# Nanobody substitutions against a Legionella response regulator, worked one candidate at a time

The target is a sensory histidine-kinase / response regulator from Legionella; the sequence shown may be just one domain of it.

Target sequence: MSYPIHILIVEDSEIAQMAIEASLAQHGCIVDVAHDAECALQKAHSHHYDVILMDINLGSGLDGFDLAAQIKSQSVLNKKTSIAAVTSHIEPEYRDKAKAVGMVGYFNKPFTHQHAEKIVGFVKNNQLVRILSHMK

Starting nanobody, numbered sequentially along the chain shown: QVQLQESGGGLVQAGGSLRLSCVASGRSISDDTMVWFRQAPGKERKFVAAIAILVILYAESVKGRFTISRDNAKNTVHLQMNSLKPEDTAVYYCHSEDRAYRNEYWGKGTQVTVSS

Folding the sequences together gives this model.
Amino acid sequence: MSYPIHILIVEDSEIAQMAIEASLAQHGCIVDVAHDAECALQKAHSHHYDVILMDINLGSGLDGFDLAAQIKSQSVLNKKTSIAAVTSHIEPEYRDKAKAVGMVGYFNKPFTHQHAEKIVGFVKNNQLVRILSHMK
Amino acid sequence: QVQLQESGGGLVQAGGSLRLSCVASGRSISDDTMVWFRQAPGKERKFVAAIAILVILYAESVKGRFTISRDNAKNTVHLQMNSLKPEDTAVYYCHSEDRAYRNEYWGKGTQVTVSS
Repeated sequence: MSYPIHILIVEDSEIAQMAIEASLAQHGCIVDVAHDAECALQKAHSHHYDVILMDINLGSGLDGFDLAAQIKSQSVLNKKTSIAAVTSHIEPEYRDKAKAVGMVGYFNKPFTHQHAEKIVGFVKNNQLVRILSHMK
Repeated sequence: QVQLQESGGGLVQAGGSLRLSCVASGRSISDDTMVWFRQAPGKERKFVAAIAILVILYAESVKGRFTISRDNAKNTVHLQMNSLKPEDTAVYYCHSEDRAYRNEYWGKGTQVTVSS
């Protein structure tokens, strides 16, 4: 019996939330949803996630880049959690900014089966890297 | 409070088998990264095998001979060691790493001695 992958989606669109959630559930992931930055910070403070999927545009206030930086700096549980962008923005500047703030991936909407496979791959790679760090 | 206890070591002839167990108390290890290490006298501790929620990894020297597995109902990790060789002689240590906080826990070790 395997322990499921736990993912936080930060997304203010119900339709986008449902699409991302459905795709991840088909890969055996358990998904929490945060509709805005405030909810995302509260959830990240309270729960550990294997990956956080972050829309860049969150309606108002902090953008997803600012929120990612805040989670990495302030969350004891999630300071090492991989964060990836899931967004409608195709401009190269957004990919560069995502990389600059330490995001591990940048996925253009619509969210696909192949995107979900890459997300699971990040978790596997992180586990492998942790194991290898114990090999001297 | 948290304790890992290894068992199943002993003296065995080359070519024989042993099954090590690591039982945890004080917390669940069901989603931890669990690792077996071994240390021969006067040598550095060396990686043997690891199991995480998505990954199993073996040292090249034990591939095909050793199998790591987990029994979450008993809060236990096993190392089945087949086709044992004298160079497998060591103290075997169980190690766990907490998924969220990365706290590390070690057992006290169990001696495995393989005679030629």

Everything below about structure and binding comes from computation; none of it has been measured.

## 1. Val55 to Asp, Arg99 to Asn, Arg102 to Glu

Probably, combining Val55 to Asp, Arg99 to Asn and Arg102 to Glu leaves the binder holding the target much less tightly, so the parent stays as it was. In the parent's model, Val55 (CDR2) lies against the target's Lys124, Gln127 and Ile131. In CDR3, Arg99 touches Tyr3 and His48 and forms a salt bridge with the target's Asp50, while Arg102 rests on Arg130 despite the like charge. The triple mutant gives no reliable placement on the target. One likely contributor is that neutral Asn cannot replace the salt bridge to Asp50, but the three changes can't be separated here.

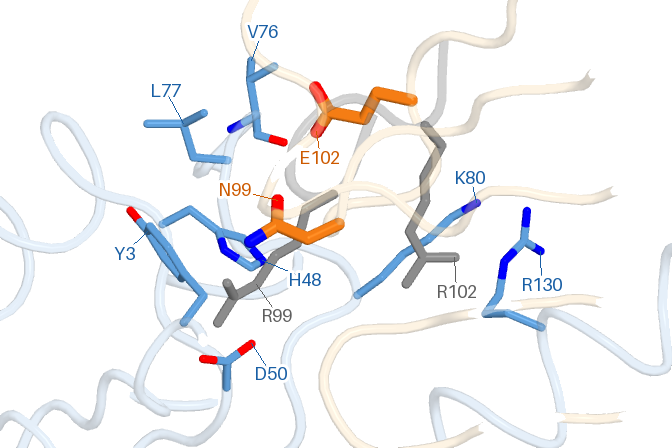
Arg99 to Asn and Arg102 to Glu, laid onto the earlier design's pose, with the old side chains gray, the new ones orange and target residues including Tyr3, His48, Asp50 and Arg130 blue. The close-ups each come from a single predicted structure, whose polar contacts are dashed; the description keeps to bonds found in a majority of the models.

## 2. Ser30 to Arg, Leu54 to Pro, Leu57 to Asp

Should Ser30 to Arg, Leu54 to Pro and Leu57 to Asp be adopted together, the target is predicted to be held far more weakly. The parent is kept. Ser30 (CDR1) makes only marginal contact with the target's Tyr3. The two CDR2 leucines do more: Leu54 touches Ile5, Val123, Lys124 and Gln127, and its backbone hydrogen-bonds to Gln127, while Leu57 sits on Ile131. With all three replaced, the model no longer settles on a trustworthy pose. A charged Asp57 facing greasy Ile131 is a plausible part of the problem, though this candidate doesn't isolate it.

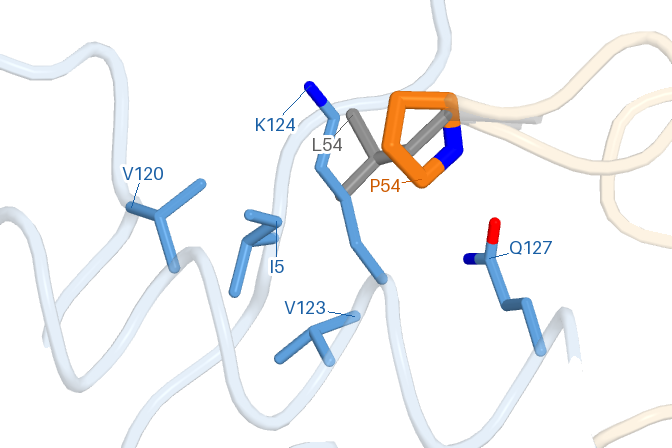
Leu54 to Pro, laid onto the earlier design's pose, near the target's Ile5, Val123, Lys124 and Gln127.

## 3. Asp31 to Ser

Note on Asp31 to Ser: predicted binding goes up, and this candidate becomes the new parent. Residue 31 is in CDR1 and touches the target's Tyr3 both before and after the substitution. Asp31 had no salt bridge to lose, so swapping a charged side chain for a small neutral one may simply cost less at this spot. That is an inference; the contact itself is unchanged and doesn't account for the gain.

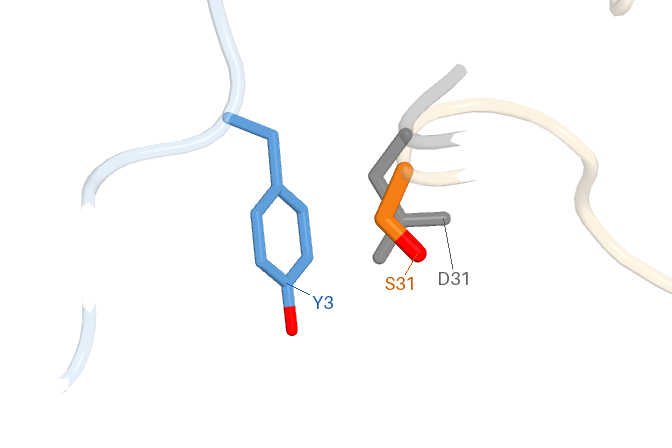
Asp31 to Ser beside the target's Tyr3.

## 4. Arg102 to Tyr

Think of Arg102 to Tyr as a neutral edit for binding, as far as the model can tell; the parent is not replaced. Arg102, in CDR3, rests on the target's Arg130 even though both carry positive charge. Tyr102 keeps that contact and adds one to Lys80, while the binder's Glu97 picks up a hydrogen bond to His134. Tyrosine removes the like-charge clash and offers an aromatic face to the two basic residues, which sounds favorable, yet the predicted effect is about nil. The contacts don't say why.

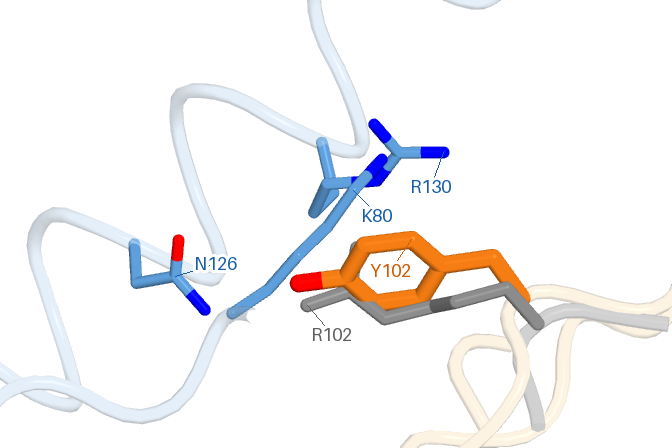
Arg102 to Tyr near the target's Lys80, Asn126 and Arg130.

## 5. Ser31 to Thr, Ala100 to Ser, Tyr101 to Gly

If Ser31 to Thr, Ala100 to Ser and Tyr101 to Gly go ahead together, the parent is expected to remain the better binder of the target, and it is retained. In CDR1, Thr31 touches Pro4 instead of Tyr3. In CDR3, Ser100 stays on His48 as Ala100 did, but Gly101 gives up the packing of Tyr101 on the target's Val76 and Leu77 and has only a faint contact with Arg130. Arg102 moves from Arg130 to Val76, Phe47 gains His134, and the backbone of Arg99 gains a hydrogen bond to Arg130. Glycine has no side chain to cover Val76 and Leu77, which probably hurts, but the blame can't be assigned to one change.

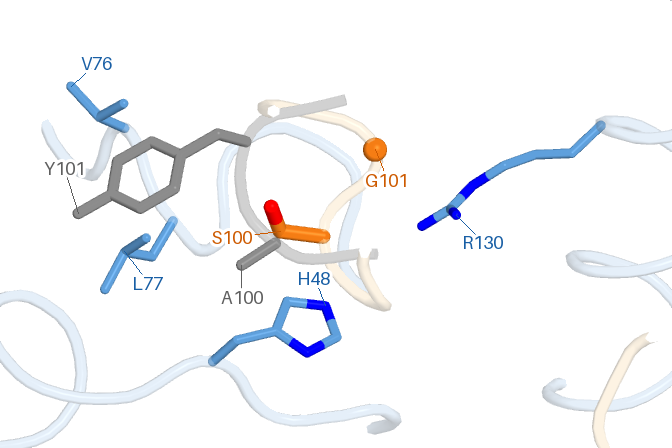
Ala100 to Ser and Tyr101 to Gly near the target's His48, Val76, Leu77 and Arg130.

## 6. Ile53 to Pro

Probably, Ile53 to Pro leaves the binder holding the target more tightly, and it is carried forward as the parent. Ile53 sits in CDR2 against the target's Tyr3. Pro53 keeps that contact and also reaches Gln127. Elsewhere, Arg99 gains hydrogen bonds to Tyr3 and His48, while Leu54 loses its contact with Val123. Proline is still nonpolar, so it suits the face of Tyr3, and the added contacts are consistent with the predicted gain, though they don't prove its cause.

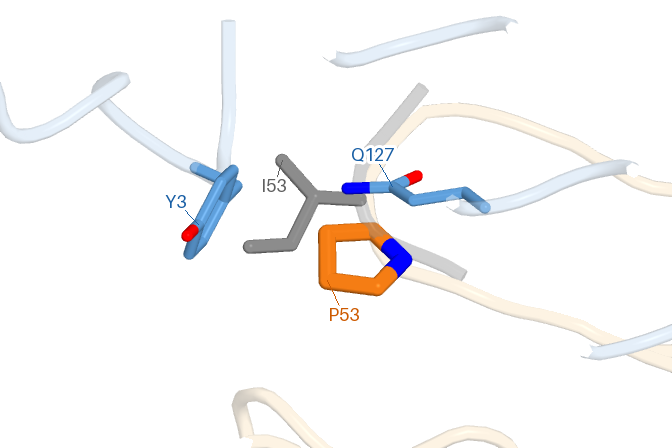
Ile53 to Pro beside the target's Tyr3 and Gln127.

## 7. Pro53 to His, Leu54 to Asp, Val55 to Trp

Should Pro53 to His, Leu54 to Asp and Val55 to Trp be adopted as a set, the target is predicted to be held far more weakly, and the parent carries on. These are three neighbors in CDR2. In the parent, Pro53 touches Tyr3 and Gln127; Leu54 touches Tyr3, Ile5, Lys124 and Gln127 and has its backbone hydrogen bond to Gln127; Val55 touches Lys124, Gln127, Leu128 and Ile131. None of this survives in a pose worth trusting. Trp is much larger than Val and may not fit where Val55 is surrounded by four target residues, but all three changes are suspects.

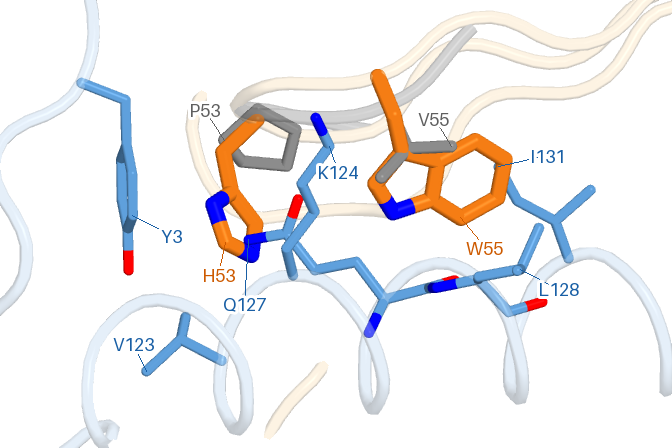
Pro53 to His and Val55 to Trp, laid onto the earlier design's pose, near the target's Tyr3, Lys124, Gln127, Leu128 and Ile131.

## 8. Leu54 to Gln, Arg102 to Tyr, Asn103 to Asp

Note on Leu54 to Gln, Arg102 to Tyr and Asn103 to Asp, taken together: predicted binding goes up, and the trio forms the new parent. Gln54 keeps the contacts with Ile5 and Lys124 and the backbone hydrogen bond to Gln127. Its side chain adds hydrogen bonds to the backbone of Tyr3 and to Gln127. Tyr102 touches Lys80 and Arg130, as Arg102 did, and residue 103 has no steady target contact in either version. Val35 loses His134, and Arg99 loses its hydrogen bond to Tyr3. Polar Gln54 is the likeliest source of the gain, since Arg102 to Tyr alone looked neutral in an earlier parent, but no candidate tests it by itself.

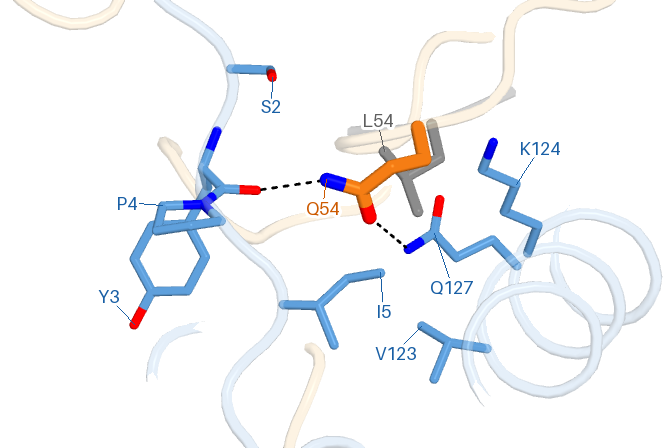
Leu54 to Gln near the target's Tyr3, Ile5, Lys124 and Gln127.

## 9. Gln54 to Asp

Think of Gln54 to Asp as a severe downgrade to binding, by prediction; the parent stays. Gln54 is the CDR2 residue that hydrogen-bonds through its side chain to the backbone of Tyr3 and to Gln127, while touching Ile5 and Lys124. With Asp54 there is no dependable pose. Asp is shorter than Gln and carries a charge, so it may fail to replace that mix of polar and nonpolar contacts. The nearby positive Lys124 evidently doesn't rescue it.

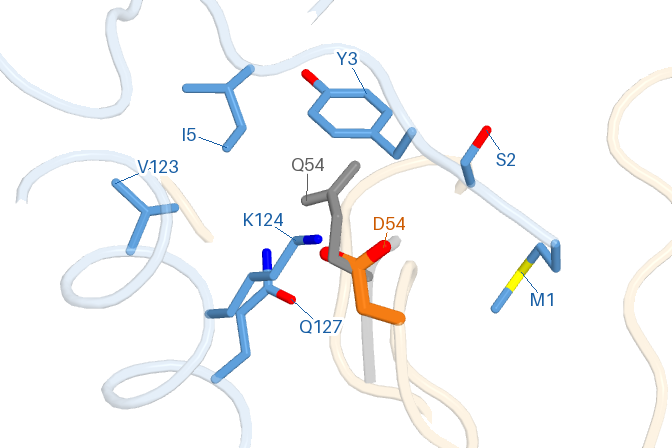
Gln54 to Asp near the target's Tyr3, Ile5, Lys124 and Gln127.

## 10. Glu97 to Leu

If Glu97 to Leu goes ahead, the parent is expected to be by far the better binder of the target, so it is kept. Glu97, in CDR3, forms a salt bridge with the target's Arg130 and a hydrogen bond to His134. Leu97 leaves the model without a convincing placement. Leucine is uncharged and nonpolar, so it can make neither interaction, which is probably why this single substitution costs so much.

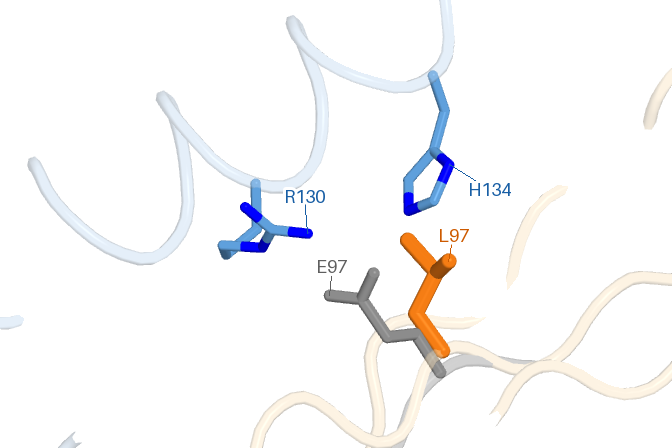
Glu97 to Leu, laid onto the earlier design's pose, near the target's Arg130 and His134.

## 11. Gln54 to Phe

Probably, Gln54 to Phe leaves the binder holding the target much less tightly, and the parent is unchanged. The same CDR2 contacts are at stake: the hydrogen bonds to Tyr3 and Gln127, and the packing on Ile5 and Lys124. Phe54 yields no pose that can be relied on. Lost polarity can't be the whole story, because nonpolar Leu54 was workable in earlier parents. Phe is bulkier than either Leu or Gln, so size is a reasonable suspect.

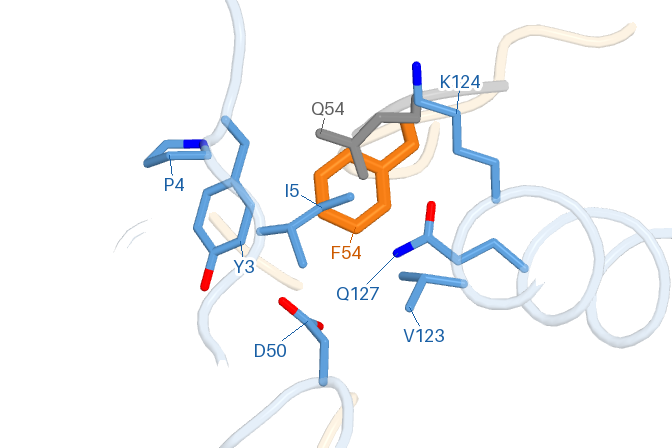
Gln54 to Phe near the target's Tyr3, Ile5, Lys124 and Gln127.

## 12. Gln54 to Trp, Arg99 to Tyr, Tyr101 to Ile

Should Gln54 to Trp, Arg99 to Tyr and Tyr101 to Ile be adopted together, the target is predicted to be held far more weakly. The parent stands. Besides the Gln54 contacts, this candidate puts at risk Arg99's salt bridge with Asp50 and its contact with His48, plus Tyr101's packing on Val76 and Leu77. The model finds no credible arrangement for the triple mutant. Tyr99 has no positive charge to pair with Asp50, a probable loss, but the individual shares are unknown.

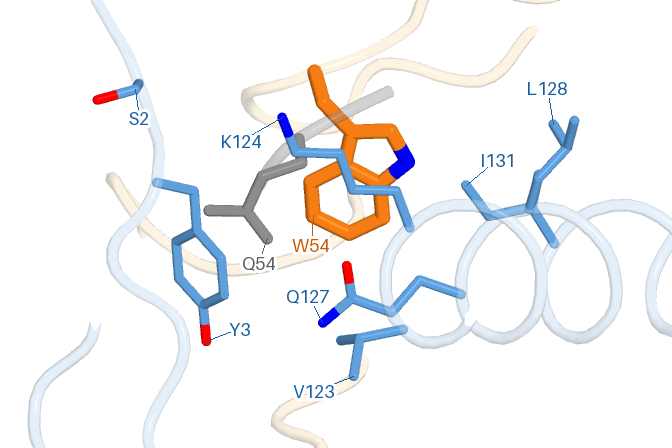
Gln54 to Trp near the target's Tyr3, Lys124, Gln127, Leu128 and Ile131.

## 13. Leu57 to Asp, Tyr101 to Arg, Tyr102 to Lys

Note on Leu57 to Asp, Tyr101 to Arg and Tyr102 to Lys, as a group: predicted binding goes down sharply, and the parent is retained. Leu57 (CDR2) sits on the target's Ile131, Tyr101 (CDR3) on Val76 and Leu77, and Tyr102 next to it on Lys80 and Arg130. The substituted version has no well-defined pose. Two of the changes put charge against nonpolar target residues, a likely penalty, though the group can't be split from this result.

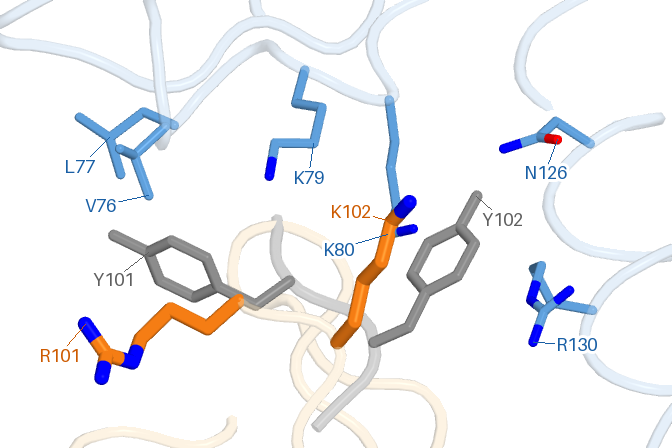
Tyr101 to Arg and Tyr102 to Lys, laid onto the earlier design's pose, near the target's Val76, Leu77, Lys80 and Arg130.

## 14. Tyr102 to Lys

Think of Tyr102 to Lys as a neutral edit for binding in the model; the parent is not replaced. Lys102 leaves Lys80 and Arg130 and touches Val76 instead. Tyr101 loses Val76 and Leu77, while Phe47 gains His134, Leu57 gains Leu132 and Ala100 gains Leu77. These gains may offset the losses. The result also makes Tyr102 to Lys an unlikely sole culprit in the previous candidate.

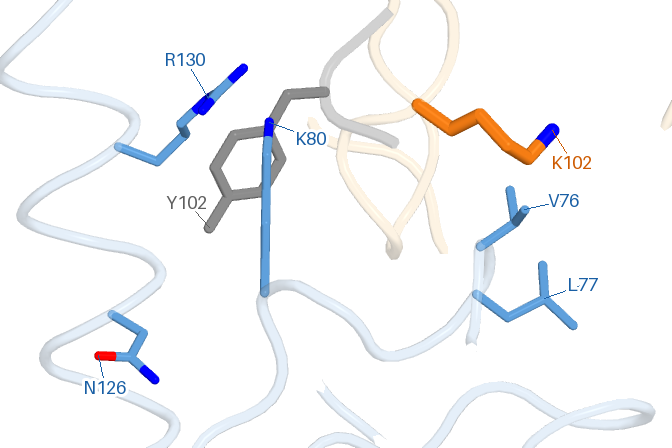
Tyr102 to Lys near the target's Val76, Leu77, Lys80 and Arg130.

## 15. Pro53 to Arg

If Pro53 to Arg goes ahead, the parent is expected to be much the better binder of the target, and it is kept. On paper Arg53 looks richer: it still touches Tyr3, its side chain hydrogen-bonds to the backbone of Pro4 and forms a salt bridge with Asp50, and its own backbone hydrogen-bonds to Gln127. Gln54 also packs on Gln127. The contacts don't explain the poor prediction, a useful reminder that a longer contact list is not a better binder.

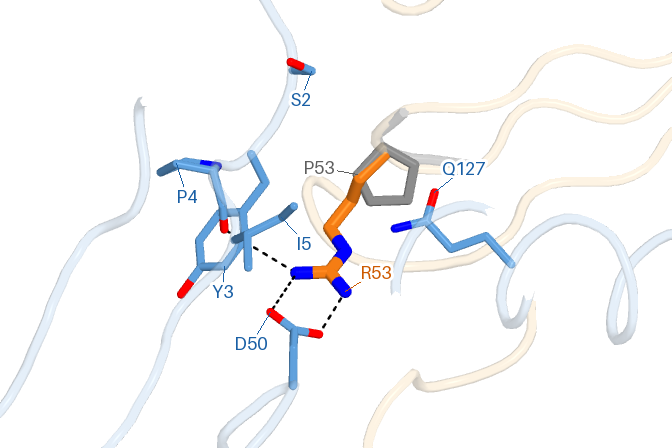
Pro53 to Arg near the target's Tyr3, Pro4, Asp50 and Gln127.

## 16. Pro53 to Val

Probably, Pro53 to Val leaves the binder holding the target much less tightly, so the parent survives. Val53 is nonpolar and still touches Tyr3, as Pro53 does. Gln54 now packs on Gln127 but loses its side-chain hydrogen bond to it. That loss may contribute, but it seems small for so large a predicted drop, and the contacts offer nothing more.

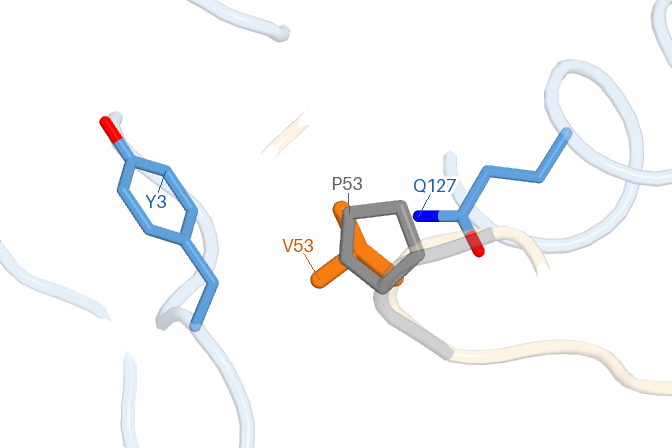
Pro53 to Val beside the target's Tyr3 and Gln127.

## The final design

The best design overall is the parent formed in candidate 8. It carries Asp31 to Ser, Ile53 to Pro, Leu54 to Gln, Arg102 to Tyr and Asn103 to Asp, and is predicted to bind far better than the start.

Final sequence: QVQLQESGGGLVQAGGSLRLSCVASGRSISSDTMVWFRQAPGKERKFVAAIAPQVILYAESVKGRFTISRDNAKNTVHLQMNSLKPEDTAVYYCHSEDRAYYDEYWGKGTQVTVSS

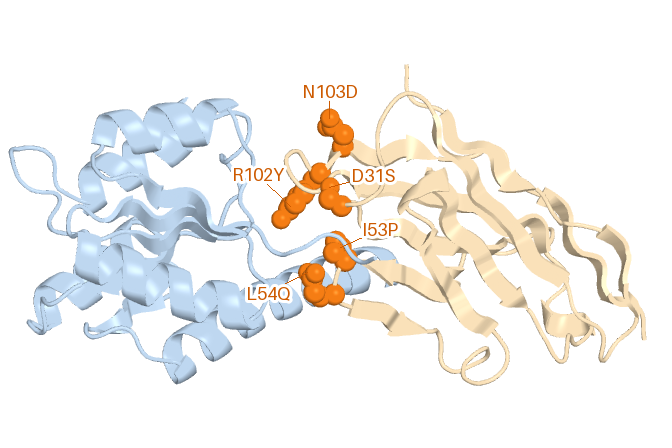
The whole final complex, with the target pale blue, the binder pale orange and the side chains that differ from the start shown as orange spheres.

## What this target wants from a binder

The predictions favor a CDR2 that fits closely between the target's Tyr3 and Ile5 and its helix around Lys124 to Ile131. Position 53 does best as Pro; Arg and Val each fare far worse alone, even while touching Tyr3. Position 54 works as Leu and probably better as Gln, whereas Asp and Phe each fail alone. Val55 and Leu57 look best left nonpolar, though their replacements were only tried in groups.

In CDR3, an acidic Glu97 facing Arg130 and His134 has the clearest support, because its loss was tested alone. A positive Arg99 opposite Asp50 and an aromatic Tyr101 over Val76 and Leu77 also look valuable, with less certainty, since they changed only alongside other residues. Position 102 is forgiving: Arg, Tyr and Lys come out about equal where tested singly. In CDR1, small, neutral Ser31 is preferred to Asp against Tyr3.

What to avoid, by these predictions, is bulk or negative charge at position 54, loss of the acid at 97, and trusting added contacts alone.